Designing a nanobody against an ArfGap-domain protein

The surface this nanobody covers is a helical patch and its neighboring loops on an ArfGap-domain-containing protein from Agaricomycetes. It mixes hydrophobic side chains with charged and polar ones. All structures and outcomes here are computed predictions, with no experimental check.

Target: MALNKITIERNQKILLDLVAQPGNDVCADCKVKNPRWASHSLGIFICVSCASVHRKIGTHVTKVKSLTMDSWTKEQTENMKNNGNIKSNLFYNPNETRHPPPP

Starting nanobody: QVQLVESGGGLVQAGGSLRLSCAASGRTSGILLMGWFRQAPGKEREFVAVVLRFRGLADYAHSVKGRFTISRDNAKNTVYLQMNSLKPEDTAVYYCAVDARTGPDSLEDYWGQGTQVTVSS

Here is the predicted structure of the unmutated complex.
């Protein structure tokens, strides 16, 4: 219990530091500011509305957690460290440069 | 305030193919999830496929997986359903649907009028 609490708090601090970085501080899907959710399977930070629509599809596609209200494993946290919104968007949306709001 | 217009339905023989399109207009900047549902006479409306804005990631009903492909063009706010190896049981009215943000924590669903797909044996 105590070891799990320390790990949970450490991972949460890592995620909150990551989400504040440029690119991660806007939702990977819809570009609204200050996402507080993530898909830990896709390695992207997303807003609450995009998290809600992600939950409507199968967990073999995307698995979402809240950055603050859910417990994160080391593997899940490392996947966020290794990916992030900029890297993930460049592979699929090369024409969506400079991160403009959607029209 | 999203309007959806489906097209591409029609009559086709079993084993054939059709491609459905659905163009969204109005307040399209809030569109997050796009998808297709269908309803055969006397049956409940059933899920067919959905597609995320991110990476075009998709999910399918078991009955259509491997035969149908959903895709979207985010620049045109249009979702497509490529239907291959069609069977008579695929006969239904196909509805385009989207989930769109209307506020910080608010989603609304919008539906098209439907397009008839008829698969003859």
């Amino acid at each position: 219990m105590a070891l799990n609490k320390i790990t949970i708090e450490r991972n949460q601090k890592i995620l909150l530091d990551l989400v504040a970085q440029p690119g991660n501080d806007v939702c990977a899907d819809c570009k609204v500011k200050n996402p507080r959710w993530a898909s830990h399977s896709l390695g992207i930070f997303i807003c609450v509305s995009c998290a809600s629509v992600h939950r409507k599809i199968g967990t073999h596609v995307t698995k979402v957690k809240s950055l603050t209200m859910d417990s994160w494993t080391k593997e899940q946290t490392e996947n966020m460290k290794n990916n992030g919104n900029i890297k993930s968007n460049l592979f699929y949306n090369p024409n969506e440069t400079r991160h403009p709001p959607p029209p | 305030q999203v309007q959806l217009v489906e097209s591409g339905g029609g009559l086709v023989q079993a084993g054939g193919s059709l491609r459905l399109s659905c163009a969204a207009s109005g307040r399209t900047s809030g569109i997050l999830l796009m998808g297709w549902f269908r309803q055969a006479p006397g049956k409940e409306r059933e899920f067919v496929a959905v597609v995320l804005r991110f990476r075009g990631l998709a999910d399918y009903a078991h009955s259509v997986k491997g035969r149908f492909t959903i895709s979207r063009d985010n620049a045109k706010n249009t979702v497509y359903l490529q239907m291959n190896s069609l069977k008579p049981e695929d006969t239904a009215v196909y509805y385009c649907a989207v989930d769109a943000r209307t506020g910080p924590d608010s989603l609304e669903d919008y539906w098209g009028q439907g397009t008839q797909v008829t698969v003859s044996s």

Numbering runs sequentially along each chain, without an antibody numbering scheme. Each mutation is made in the binder and compared with the best design so far, initially the starting one.

1. Problem: What is the predicted binding verdict on R101A? Solution: Unfavorable, with far weaker binding expected. In CDR3, the binder's Arg101 rests against target Cys30, and with alanine the model cannot place the nanobody reliably. The long, charged side chain may matter more than this modest contact suggests. Arg101 stays.

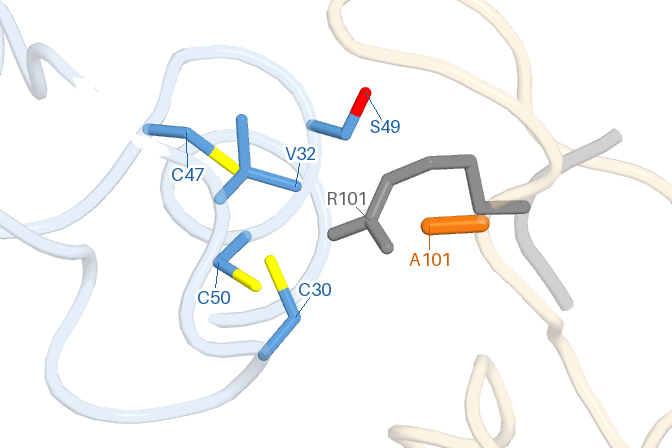
R101A near target Cys30, Val32, Cys47, Ser49 and Cys50, with the old side chain gray, the new one orange and target residues blue. Each close-up shows one of several predicted models, with close polar atoms joined by dashes; only those that persist from model to model count as bonds in the text.

2. Problem: Does D99T reduce the binder's predicted affinity? Solution: No, it seems steady. Asp99 in CDR3 lies against target Lys56 and forms a salt bridge with it. Threonine hydrogen-bonds to that lysine instead and touches target Val53. Meanwhile, binder Asp109 takes up a salt bridge to Lys56, and binder Arg101 hydrogen-bonds to target Ser49. These gains plausibly offset the loss, and Asp99 is retained.

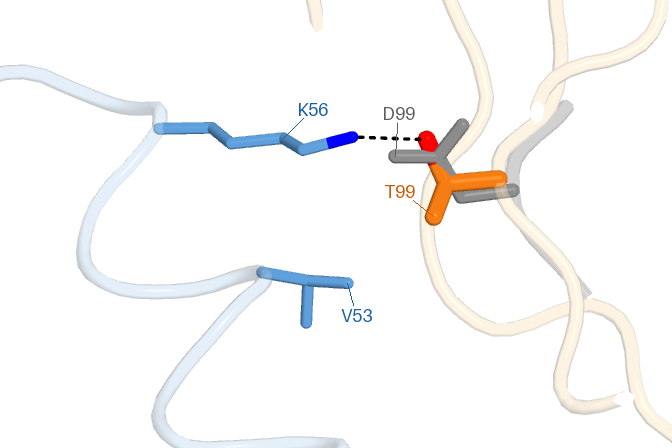
D99T beside target Val53 and Lys56.

3. Problem: Does S29N give better predicted affinity than the best design so far has? Solution: No, about equal. Ser29 in CDR1 only grazes target Pro103, and asparagine finds no lasting partner. Exchanging small polar residues at the fringe apparently matters little, so serine remains.

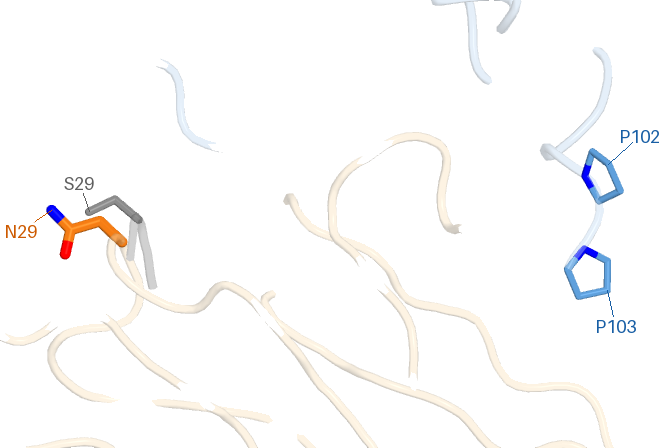
S29N near target Pro102 and Pro103.

4. Problem: How is A58T predicted to affect binding? Solution: Favorably, with stronger binding. Alanine and threonine at this CDR2 position both just brush target Val61, while binder Phe54 loses its contact with target Leu42. The contacts do not explain the gain, though a branched side chain might steady the local backbone. Thr58 is carried forward.

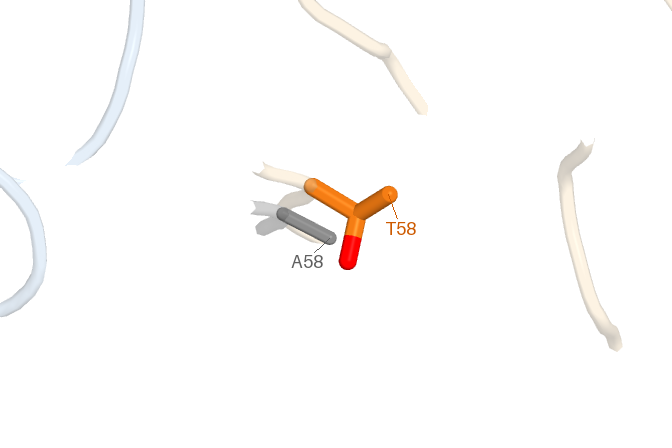
A58T, with no target residue close enough to be drawn.

5. Problem: With Thr58 in place, does R101A reduce predicted affinity? Solution: Yes, sharply. Here Arg101 only skims target Cys30, Val32, Cys47 and Ser49, yet trimming it to alanine again leaves no trustworthy model of the complex. Light contact is evidently no guarantee that a residue is dispensable, and the mutation is dropped.

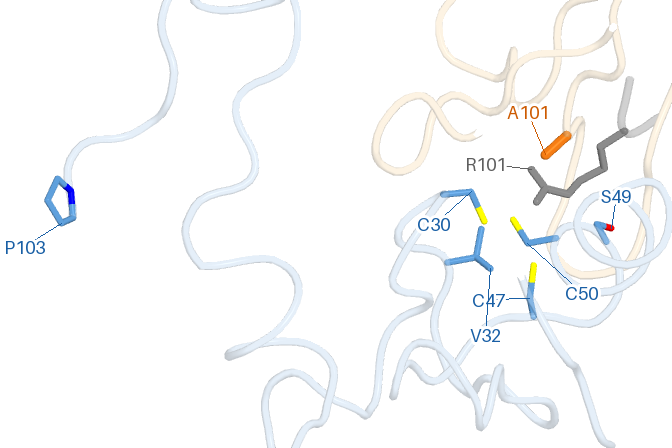
R101A in the Thr58 design, near target Cys30, Val32, Cys47, Ser49, Cys50 and Pro103.

6. Problem: Does D59E give better predicted affinity than the best design so far has? Solution: No, far poorer. Asp59 in CDR2 hydrogen-bonds to target His60 and the backbone of target Gly58. Glutamate keeps the His60 bond and leans on target Ile57 and His60, but loses the backbone bond. Binder Phe54 gains contact with target His54, while binder Leu33 parts from target Lys56. The charge is unchanged, so the longer reach may put the carboxylate where it fits badly. Aspartate stays.

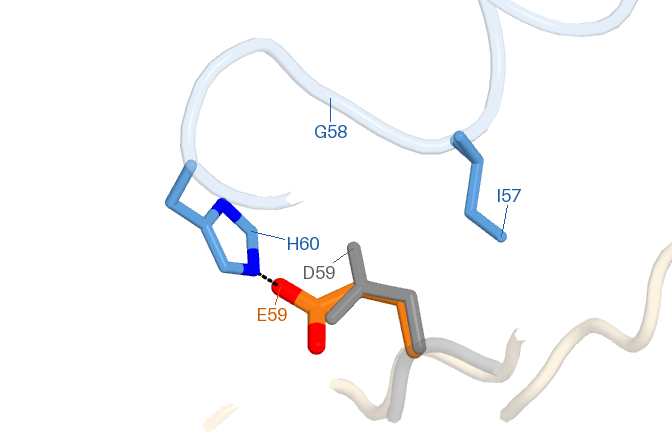
D59E beside target Ile57, Gly58 and His60.

7. Problem: What is the modelled verdict on R101N? Solution: Unfavorable, with much weaker binding. Arginine's light contacts around target Cys30 and Ser49 give way to a complex whose arrangement is uncertain. Asparagine can hydrogen-bond but is short and neutral, so polarity alone seems insufficient. The mutation is set aside.

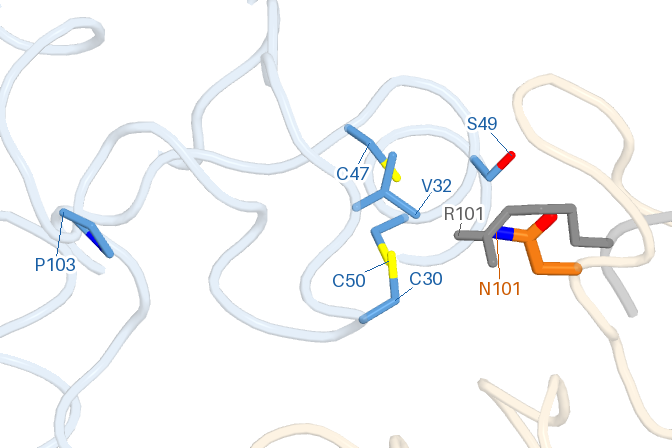
R101N near target Cys30, Val32, Cys47, Ser49, Cys50 and Pro103.

8. Problem: Does R55S lower the expected affinity? Solution: Yes, by a wide margin. Arg55 in CDR2 lies along target Asp29, Ile44 and Tyr92. It forms a salt bridge with Asp29, a hydrogen bond to target Asn89 and a backbone hydrogen bond with Tyr92. With serine, no dependable binding arrangement emerges, probably because so small a residue supplies neither the charge nor the reach to span this patch. Arg55 is kept.

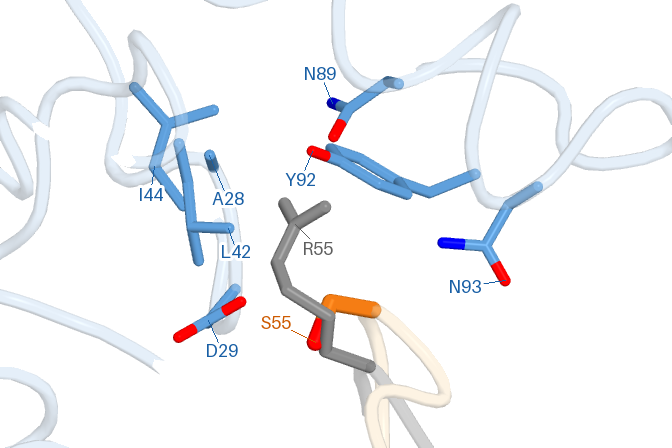
R55S among target Ala28, Asp29, Leu42, Ile44, Asn89, Tyr92 and Asn93.

9. Problem: Does R101P give better computed affinity than the best design so far has? Solution: No, much poorer. Where arginine brushes the target around Cys30 and Cys47, proline leaves the nanobody's placement unresolved. Proline restricts the backbone, but alanine and asparagine fare badly too, so the likelier shared cause is losing arginine's length or charge. Arg101 remains.

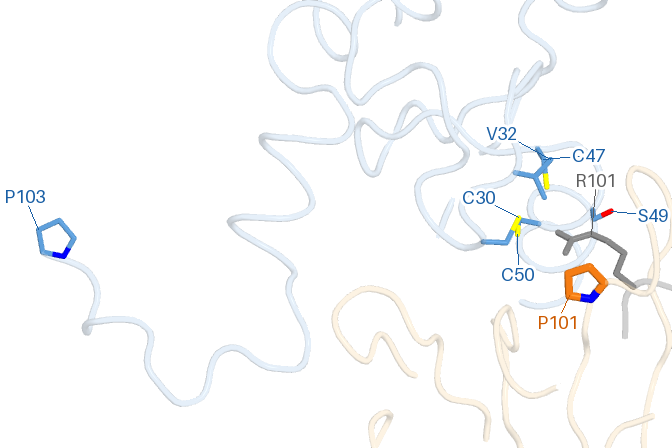
R101P near target Cys30, Val32, Cys47, Ser49, Cys50 and Pro103.

10. Problem: What is the predicted binding verdict on D59R? Solution: Favorable, with stronger binding. Aspartate's hydrogen bonds to target Gly58 and His60 disappear. Arginine instead bonds to the backbone of target Lys56 and lies against target Ile57. Glutamate also reaches Ile57, so that contact alone is an unlikely explanation. The advantage may be that arginine can donate a hydrogen bond to a backbone carbonyl, which a carboxylate cannot. Arg59 joins Thr58.

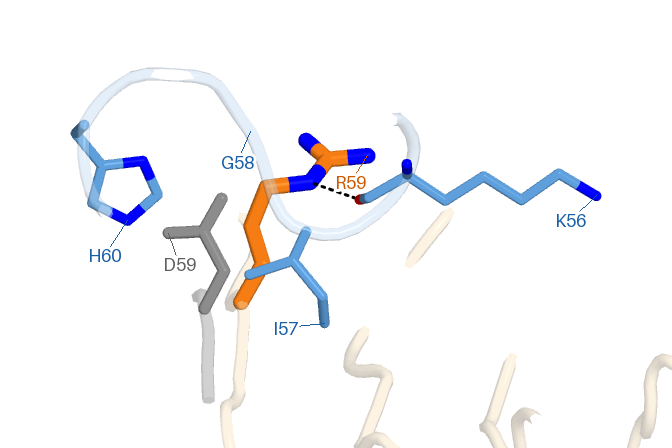
D59R beside target Lys56, Ile57, Gly58 and His60.

11. Problem: Does S106E reduce modelled affinity? Solution: No, it appears to hold. Neither serine nor glutamate at this CDR3 position keeps in touch with the target, so the added charge presumably sits in solvent. Ser106 stays.

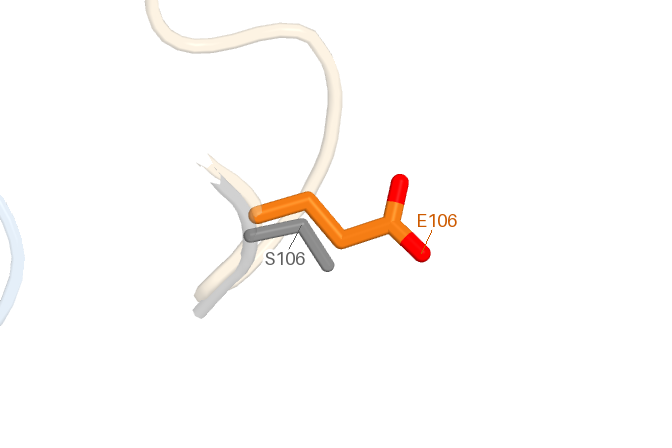
S106E, with no target residue near enough to be drawn.

12. Problem: Does G56P give better predicted affinity than the best design so far has? Solution: Yes, better affinity. Gly56 in CDR2 hardly reaches target Tyr92, whereas proline settles against it. Proline rings pair well with aromatic side chains, and replacing flexible glycine may also hold the loop in a suitable shape. Pro56 is carried forward with Thr58 and Arg59.

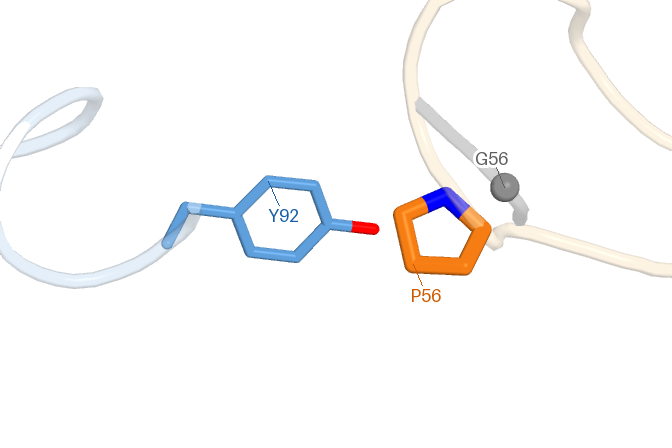
G56P beside target Tyr92.

13. Problem: How is T58V expected to affect binding? Solution: Indifferently, with no real change. Thr58 now grazes target Ile57 and His60. Valine grazes only Ile57, and binder Leu57 gains contact with target Tyr92. Threonine and valine share a branched shape, which suggests that shape counts for more here than the hydroxyl group. Thr58 is retained.

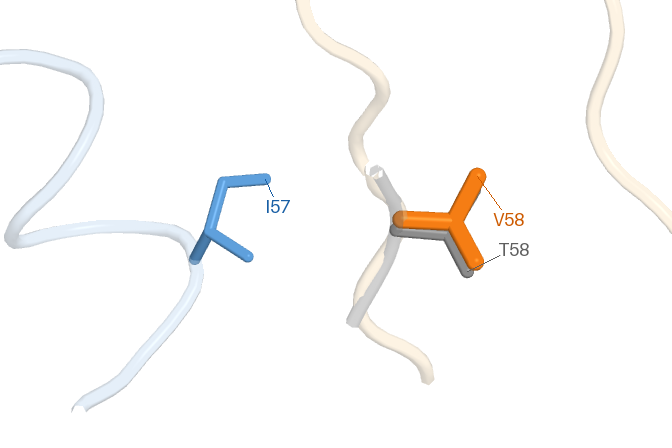
T58V near target Ile57.

14. Problem: Does L107F reduce predicted affinity? Solution: Yes, greatly. Leu107 in CDR3 sits against target Ser49, and so does phenylalanine, so the contacts leave the drop unexplained. A larger, rigid ring may fit poorly beside this helix. Leucine stays.

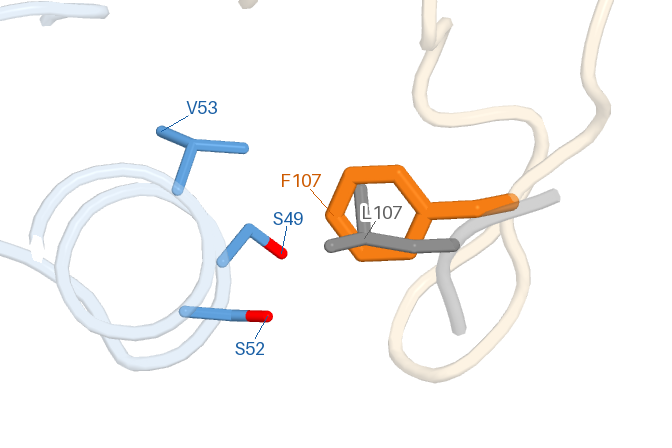
L107F near target Ser49, Ser52 and Val53.

15. Problem: Does F54W give better computed affinity than the best design so far has? Solution: No, about the same. Phe54 in CDR2 covers target Asp29 and Cys30, and tryptophan covers the same residues. There appears to be room for a larger ring but no reward for it, and Phe54 is kept.

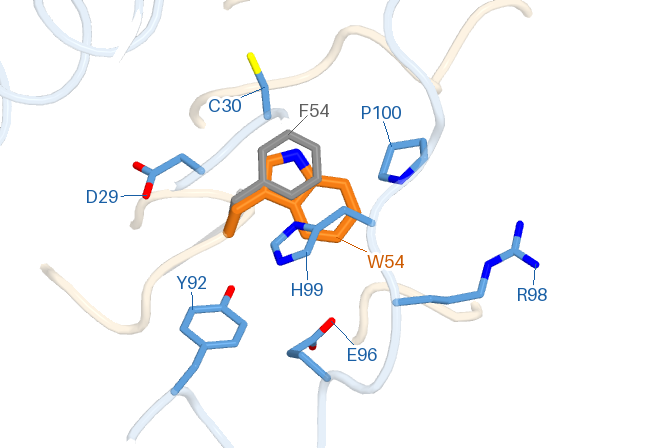
F54W with target Asp29, Cys30, Tyr92, Glu96, Arg98, His99 and Pro100.

16. Problem: What is the predicted binding verdict on L52Y? Solution: Indifferent, with little change. Leu52 in CDR2 nestles against target Val53, His54 and Ile57. Tyrosine keeps these contacts, reaches target Asp29, and hydrogen-bonds to Asp29 and His54. The nanobody shifts: its Leu33 meets target Ile57, and its Thr58 and Pro104 make backbone hydrogen bonds with target His60 and Ser49, respectively. Its Leu32, however, leaves target Cys50. The cost of rearranging and of burying polar groups may cancel the gains, and Leu52 remains.

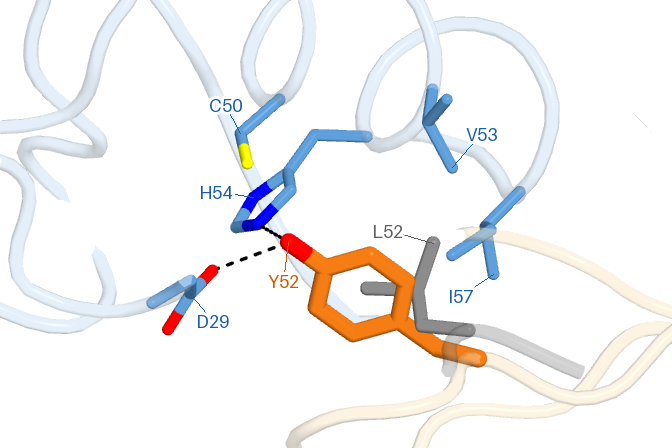
L52Y among target Asp29, Cys50, Val53, His54 and Ile57.

The best design overall is design 12, carrying G56P/A58T/D59R, all in CDR2. Its interface is modelled with confidence, and it is predicted to bind far better than the starting nanobody.

Final nanobody: QVQLVESGGGLVQAGGSLRLSCAASGRTSGILLMGWFRQAPGKEREFVAVVLRFRPLTRYAHSVKGRFTISRDNAKNTVYLQMNSLKPEDTAVYYCAVDARTGPDSLEDYWGQGTQVTVSS

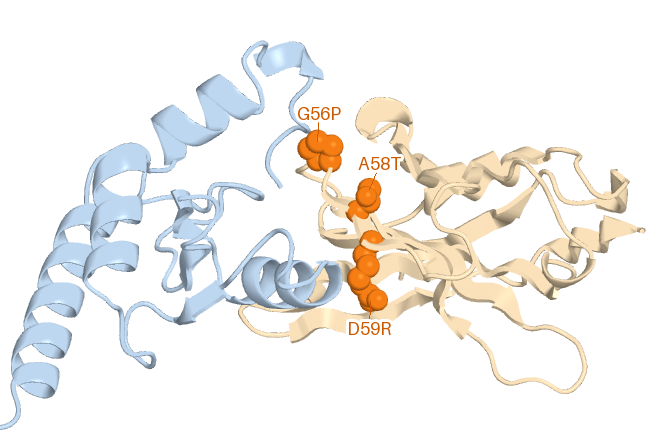
The whole final complex, with the target pale blue, the binder pale orange and the side chains that differ from the start as orange spheres.

What does this target want from a binder? The predictions favor hydrophobic cover for its helical patch from Ser49 to Ile57, supplied by binder Leu32, Leu33, Leu52, Leu57 and Leu107, although only positions 52 and 107 are tested among these. An aromatic residue at binder position 54 suits target Asp29 and Cys30. Binder position 99 can meet target Lys56 with aspartate or threonine.

They also favor arginine at three binder positions: 55, reaching target Asp29, Asn89 and Tyr92; 59, reaching the backbone of target Lys56; and 101, despite its sparse contacts. Proline at 56 suits target Tyr92, and a small branched residue suits 58. The substitutions tried at binder positions 29 and 106 offer little. The predictions argue against shortening Arg55 or Arg101, placing glutamate at 59, or enlarging Leu107 to phenylalanine.